# Editing a minibinder against profilin

The target is profilin, a small actin-binding protein of eukaryotes, and the binder is an 80-residue minibinder. Every structure and binding effect here comes from computation, not experiment.

Target sequence: MSWQSYVDDHLIGTGHVVQGAICGVDGAIWAASAGFNVSPEEVQKIVAGFEDPSGLQAGGIYLCGEKHMFIRSDDRFVAGKKDSNGIFAWKANTCVVIGTHGENIQGNNCNTCVGNLADYLMNSGM

Starting design: SPGRPAADLTPAERRERRAQRAFLMDRAPEVEALLRRLRRRGVSDATLRRIRERMLEEIRREDPELAEMLRRVFEFFAAQ

Backbone model:
């Protein structure tokens, strides 16, 4: 398997995630779905939000240059929303899994897919 | 030159380091797939560990944090 196959098969291929990525906690993009042009700077701000959400709370959450309203976070989780579009990020040890959904996808299903992959990576030593 | 701390890098150097990290992370699973093929052809586990460590030593000279991250990635894909 490759990082790209995890994104394509375990996020996009489920039908519950419209765009997805696996990124290092340093912001490096390890793999992303086609057209999901998330930047290292956007990832770094999300990663900072796990320990200190104040920047995301004040400024929102940017993915691919699009601002999303901050909804909630904790030490492993960040959620955001723009209209009917949602974003979720889940932290493993060395990486973060990011997924988005649109109007025709239930947010709980997207969030579960993203969280399950992050849990698998974390429990497998990532 | 030996690896430099992030605080010493210009913004352009930081972008280049992140690009190199992304490139090597993308290729790491392919490296493990090749090593798995060598194992099936009879190369010993000790030899495969030595090959991985030599690659990590080269990276460690320039980017010790990347080398540690890649070590974990190699272990992850070797277990798959």
């Amino acid at each position: 398997m490759s990082w790209q196959s995890y994104v394509d098969d375990h996020l996009i291929g489920t039908g519950h995630v419209v765009q997805g990525a696996i990124c290092g906690v340093d912001g490096a993009i390890w793999a992303a779905s086609a057209g999901f042009n998330v930047s290292p700077e956007e990832v770094q701000k999300i990663v900072a939000g796990f320990e200190d959400p104040s920047g995301l709370q004040a400024g929102g959450i940017y993915l691919c240059g699009e601002k999303h309203m901050f909804i909630r976070s904790d030490d492993r989780f960040v959620a955001g929303k723009k209209d009917s579009n949602g974003i979720f990020a889940w932290k493993a040890n060395t990486c973060v899994v990011i997924g988005t959904h649109g109007e025709n996808i239930q947010g709980n299903n997207c969030n579960t897919c993203v969280g399950n992959l992050a849990d698998y990576l974390m429990n497998s030593g990532m | 030159s030996p690896g430099r701390p992030a605080a010493d890098l210009t913004p352009a150097e930081r972008r280049e380091r992140r690009a190199q990290r992304a490139f090597l992370m993308d290729r790491a699973p392919e490296v493990e797939a090749l090593l798995r093929r060598l194992r099936r052809r009879g190369v010993s586990d000790a030899t495969l560990r030595r090959i991985r460590e030599r690659m990590l030593e080269e990276i460690r000279r320039e980017d010790p944090e990347l080398a540690e991250m890649l070590r974990r990635v190699f272990e992850f894909f070797a277990a798959q």

The starting design meets profilin with its first and third helices. On helix 1, R18 and R21 form salt bridges with target E41 and D26, respectively, while M25 and P29 lie along target W30, W3 and S2. On helix 3, M69 touches target W30 and R72 touches target T94. Binder V73, F76 and F77 gather around target W3, where profilin's two ends meet, and the binder's last residue, Q80, hydrogen-bonds to target Y6 and Y120.

Each variant is made from, and compared with, the best design so far, called the template.

Variant 1. The edit is R to Q at position 18, where the arginine rests on target P40 and pairs with E41. It is predicted to be strongly deleterious, and the template stays. No reliable binding pose emerges, so the lost salt bridge is only a possible explanation, and only for this sequence.

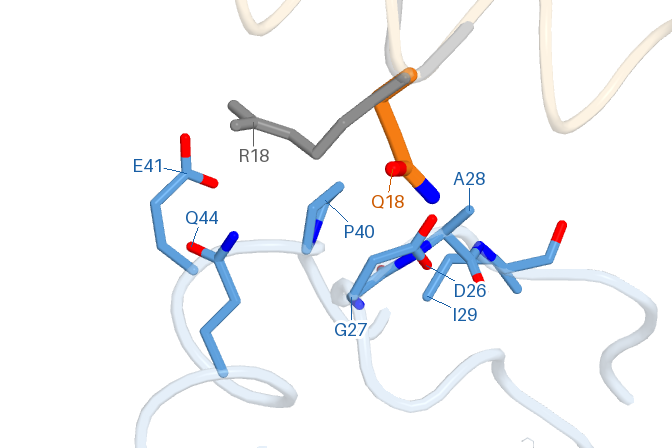
R to Q at 18 on the template's pose, with the old side chain gray, the new one orange, and target residues, including P40 and E41, blue. These views use one predicted model apiece and draw its polar contacts as dashes; a bond that most other predictions lack is treated as absent in the text.

Variant 2. R to Q at position 18 comes with D to E at 26 and M to Q at 69. Binder R18 meets target P40 and E41, while binder D26 grazes target W30 and M69 packs against it. Affinity is expected to fall sharply. The pose is uncertain, and since the edit at 18 does similar damage alone, little can be said about the other two.

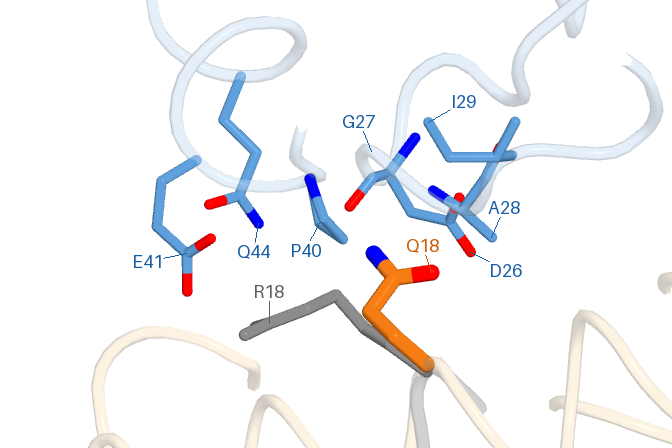
R to Q at 18, overlaid on the template's pose near target A28, P40 and E41.

Variant 3. The edits are P to Q at position 29, F to L at 76 and Q to Y at 80. P29 touches target S2 and W3, F76 nestles among target W3, Y6, Y120, L121, S124 and M126, and Q80 bonds to both tyrosines. The set is predicted to be roughly neutral and is not kept. The binder, however, sits differently: Q29 meets target N109, L76 lies against target R72, F77, A79 and F88, and Y80 hydrogen-bonds to target K81 and H101. The result therefore does not show that leucine suits the original pocket.

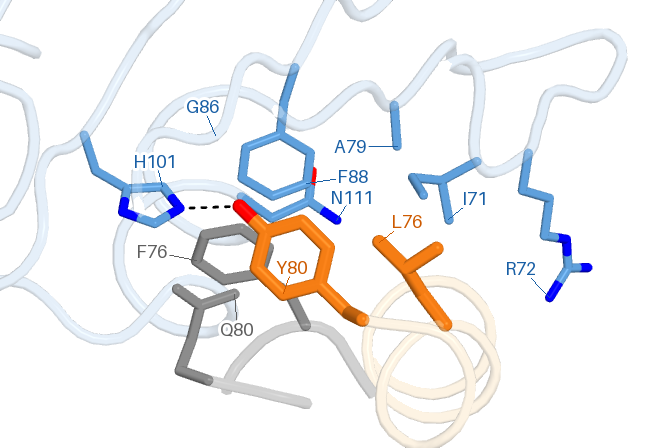
F to L at 76 and Q to Y at 80, with the old binder laid onto the variant's pose near target R72, F88 and H101.

Variant 4. M to L at position 69 changes a helix 3 residue lying against target W30. This is predicted to be beneficial, and the variant becomes the template. L69 keeps that contact and adds target T94, while binder M25 gains packing against target W3. Leucine is less flexible than methionine and may fit more snugly beside the tryptophan ring.

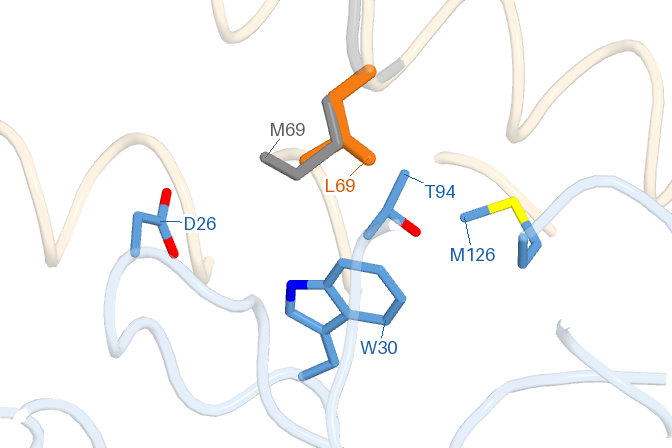
M to L at 69, beside target W30 and T94.

Variant 5. R to Q at position 18 is paired with L to F at 66. R18 contacts target P40 and E41, whereas L66, on helix 3, has no steady contact with profilin. The pair is expected to enhance affinity, and both edits join the template. Q18 hydrogen-bonds to the backbone of target D26 and A28 and touches A28 and P40. Meanwhile, binder M25 loses its backbone hydrogen bond to target W3, and binder R72 leaves target T94. F66 makes no lasting target contact. The contrast with variant 1 suggests that F66, L69 or both change what position 18 tolerates, though the contacts do not show how.

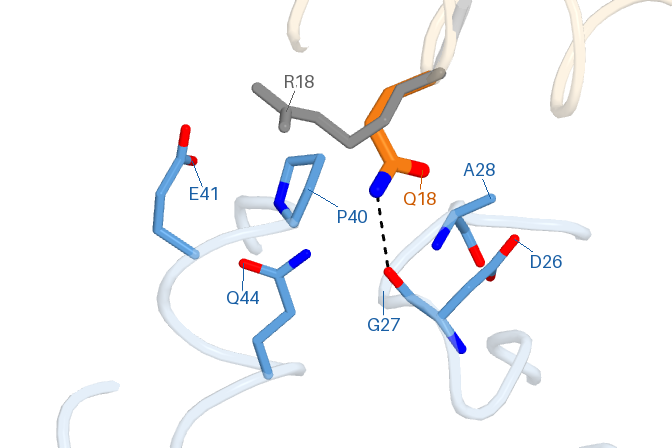
R to Q at 18, beside target D26, A28 and P40.

Variant 6. This variant combines R to N at position 21, F to K at 76 and F to Y at 77. R21 pairs with target D26, F76 fills the pocket between target W3 and Y120, and F77 covers target M1, S2 and W3. The prediction is a very harmful change, with no dependable pose. Losing a salt bridge and putting a charge in a hydrophobic pocket could both contribute.

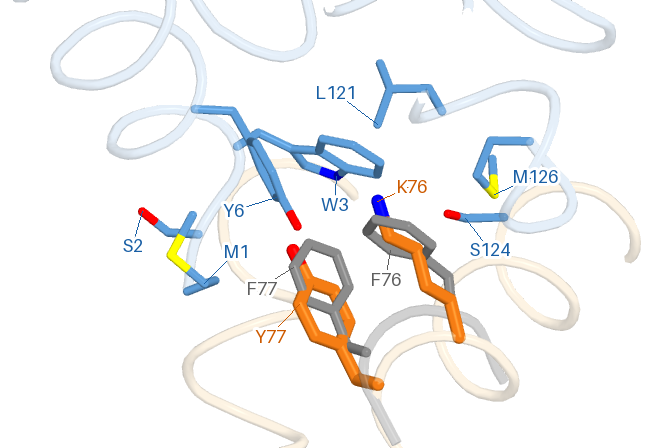
F to K at 76 and F to Y at 77, on the template's pose near target W3, Y6 and M126.

Variant 7. Q to R at position 18 and R to E at 21 replace the residues that bond to the target's D26 and A28 backbone and its D26 side chain, respectively. Together they are expected to reduce affinity greatly. The binder cannot be placed with confidence, perhaps because E21 would be repelled by the acidic target D26.

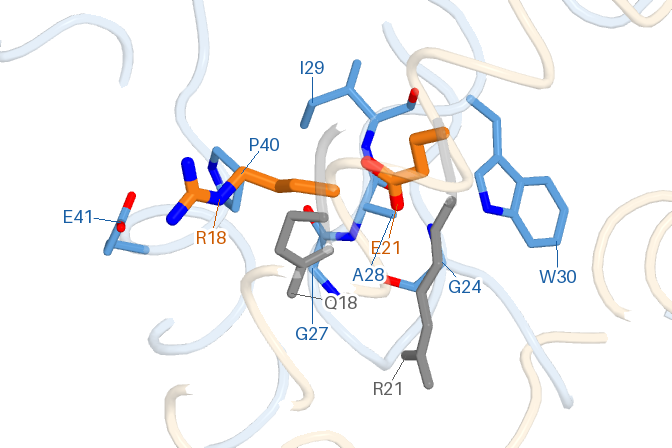
Q to R at 18 and R to E at 21, on the template's pose near target A28, W30 and E41.

Variant 8. The edits are R to P at position 21, L to D at 69 and F to M at 76. R21 pairs with target D26, L69 touches target W30 and T94, and F76 occupies the pocket beside target W3. This combination is predicted to be highly deleterious. No clear pose results. Proline may disrupt helix 1 and aspartate is a poor match for a tryptophan face, but their effects cannot be separated.

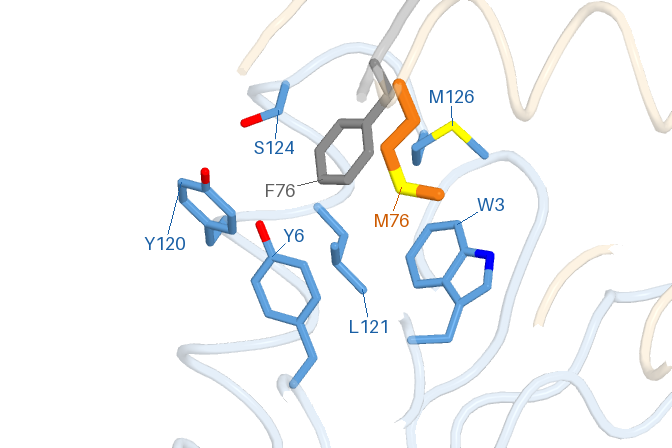
F to M at 76, on the template's pose among target W3, Y6, Y120 and M126.

Variant 9. D to E at position 26 lengthens a binder side chain on helix 1 that has no steady contact with profilin. It is predicted to be very harmful and leaves the pose unresolved. The charge is unchanged, and the contacts do not explain the result.

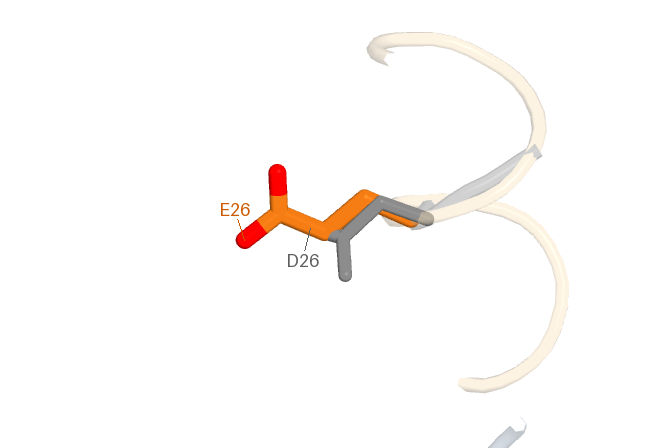
D to E at binder position 26, on the template's pose, with no target residue near enough to draw.

Variant 10. P to I at position 29 accompanies V to E at 73. The proline touches target S2, and the valine sits against target W3 and M126. A large drop in affinity is expected, and no trustworthy pose emerges. Burying a glutamate between two hydrophobic side chains is a plausible cause, although I29 may contribute.

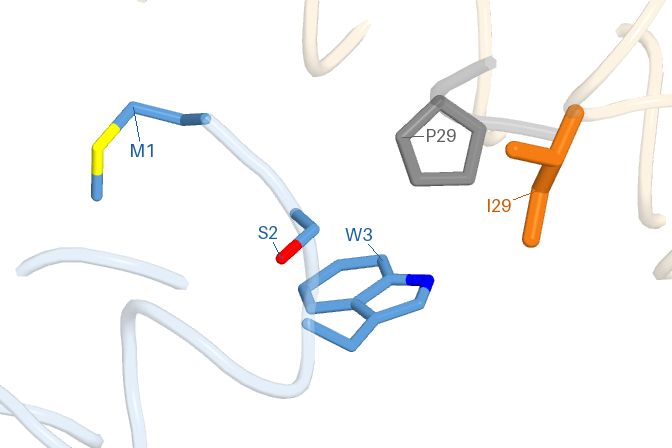
P to I at 29, on the template's pose near target M1, S2 and W3.

Variant 11. L to K at position 69 and F to Y at 76 alter the contact with target W30 and T94 and the pocket beside target W3. The pair is predicted to be strongly deleterious, with no settled pose. Both edits bring polar groups to largely nonpolar surfaces, where shedding water may cost more than binding returns.

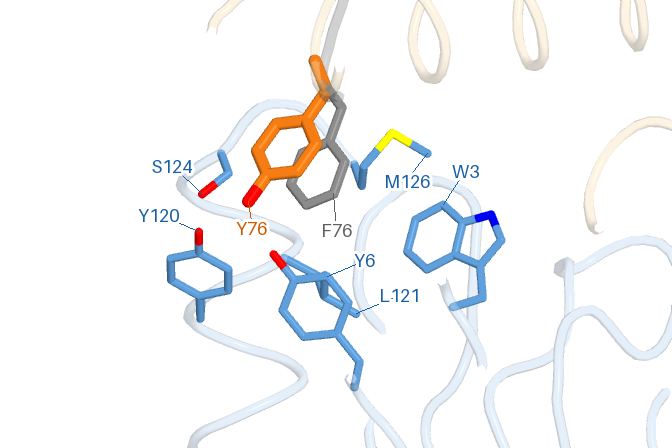
F to Y at 76, on the template's pose among target W3, Y6, Y120 and L121.

Variant 12. Here the edits are Q to W at position 18, P to L at 29 and F to I at 77. Q18 lies by target D26, A28 and P40, P29 by target S2, and F77 over target M1, S2 and W3. The changes are expected to reduce affinity severely. Without a reliable pose, one can only suggest that tryptophan crowds its site or that isoleucine covers less surface than phenylalanine.

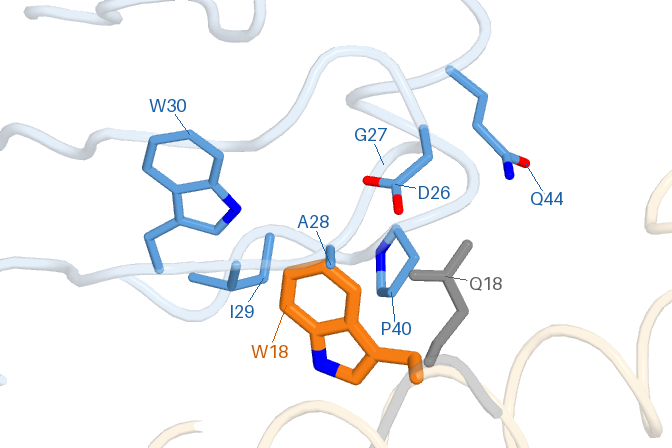
Q to W at 18, on the template's pose near target D26, A28 and P40.

Variant 13. Q to D at position 18 comes with M to K at 25. Q18 bonds to the backbone of target D26 and A28, and M25 spans target W3 and W30. The predicted effect is very harmful, and the binder's placement is uncertain. Aspartate may be repelled by nearby target acids, while lysine would bring a charge between the tryptophans.

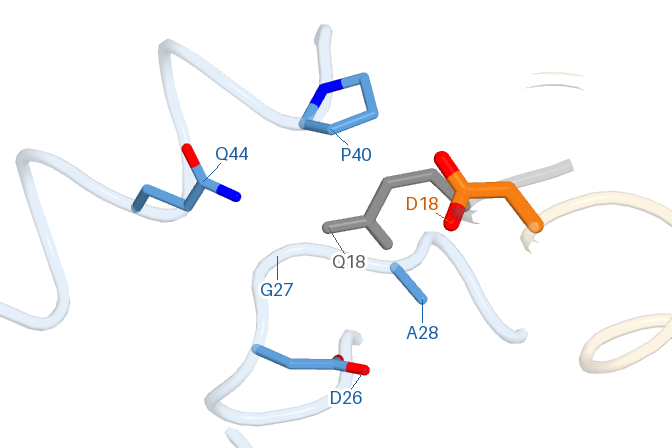
Q to D at 18, beside target D26, A28 and P40.

Variant 14. M to F at position 25 and P to M at 29 change neighbors on helix 1, the first touching target W3 and W30, the second target S2. Affinity is expected to be much reduced, and no convincing pose appears. A rigid ring may fit poorly where methionine can bend, but neither edit is tested alone.

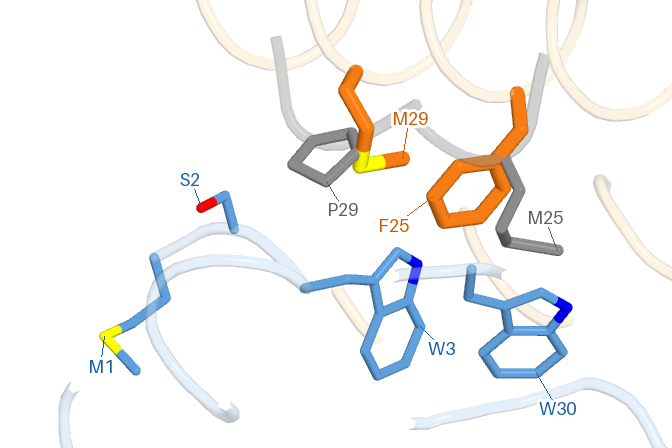
M to F at 25 and P to M at 29, on the template's pose near target S2, W3 and W30.

Variant 15. The edits are Q to A at position 18, P to M at 29 and L to I at 69. Q18 contacts target D26, A28 and P40, P29 touches target S2, and L69 meets target W30 and T94. The set is predicted to be helpful, and all three enter the template. A18 retains only target P40 and I69 only target W30, but M29 reaches target W3 as well as S2. Binder R36 gains a hydrogen bond to the backbone of target M1, and binder F77 regains target Y6. A closer fit around profilin's N-terminus may outweigh the lost contacts. The result also casts suspicion on F25 in variant 14.

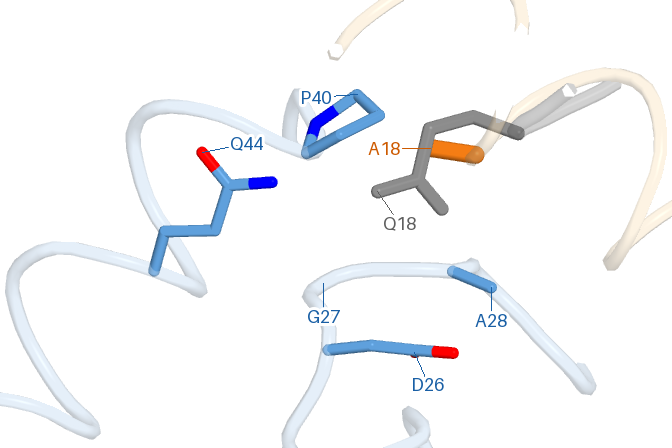
Q to A at 18, beside target D26, A28 and P40.

Variant 16. A to D at position 18 is combined with M to F at 25. A18 touches target P40, and M25 lies across target W3 and W30. This is predicted to be highly deleterious. The binder shifts: D18 has no steady partner, F25 lands on target T14 and C113, and binder M29 and R36 lose their hold on profilin's N-terminus. Both edits appeared in earlier unfavorable variants, so either could be responsible.

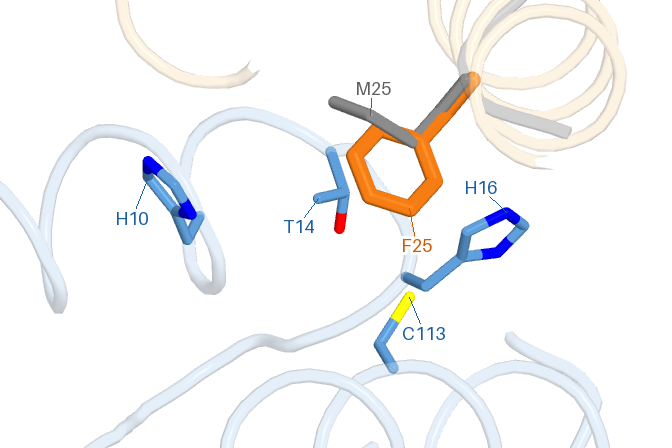
M to F at 25, with the old binder laid onto the variant's pose near target T14 and C113.

Variant 17. Q to V at position 80 replaces the terminal residue that hydrogen-bonds to target Y6 and Y120. The edit is predicted to be about neutral, so the template keeps Q80. V80 rests on target M1 instead. Hydrogen bonds at a chain end may be worth little, or the new packing may offset their loss.

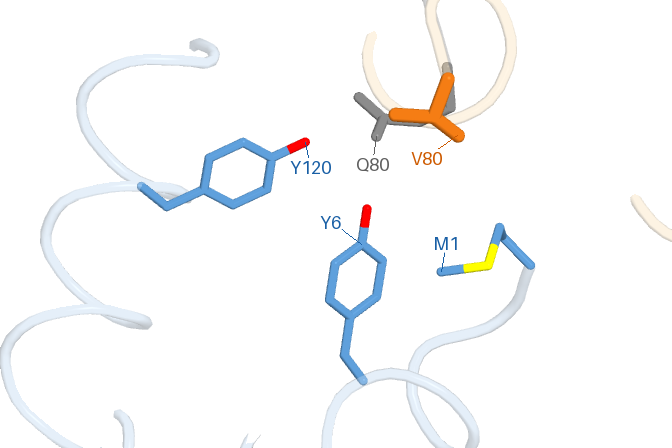
Q to V at 80, near target M1, Y6 and Y120.

The best design is variant 15, which is predicted to bind far better than the start. It carries R to A at position 18, P to M at 29, L to F at 66 and M to I at 69, and its interface is modelled with confidence.

Final design: SPGRPAADLTPAERRERAAQRAFLMDRAMEVEALLRRLRRRGVSDATLRRIRERMLEEIRREDPEFAEILRRVFEFFAAQ

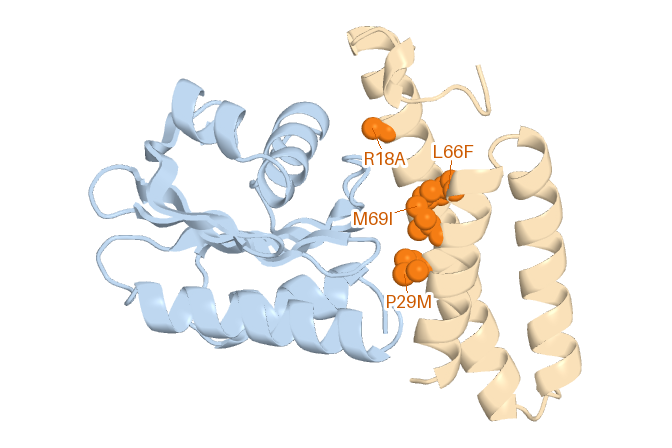
The final complex, with profilin pale blue, the binder pale orange and the side chains that differ from the start as orange spheres.

The predictions favor a binder that covers profilin's W3 and W30 with hydrophobic side chains. That means flexible methionines at binder positions 25 and 29, leucine or isoleucine at 69, valine at 73 and phenylalanines at 76 and 77, with F76 in the pocket lined by target W3, Y6, Y120, L121 and M126. Around this core, they favor binder R21 paired with target D26 and binder R36 reaching the backbone of target M1. Position 18 can hold alanine or glutamine, depending on the rest of the sequence, and position 80 accepts glutamine or valine.

The predictions disfavor charges at binder positions 25, 69, 73 and 76, replacement of R21, phenylalanine at 25, and aspartate or tryptophan at 18, though all these warnings come from combined edits. They also favor keeping the binder's own D26, where even glutamate is predicted to be very harmful.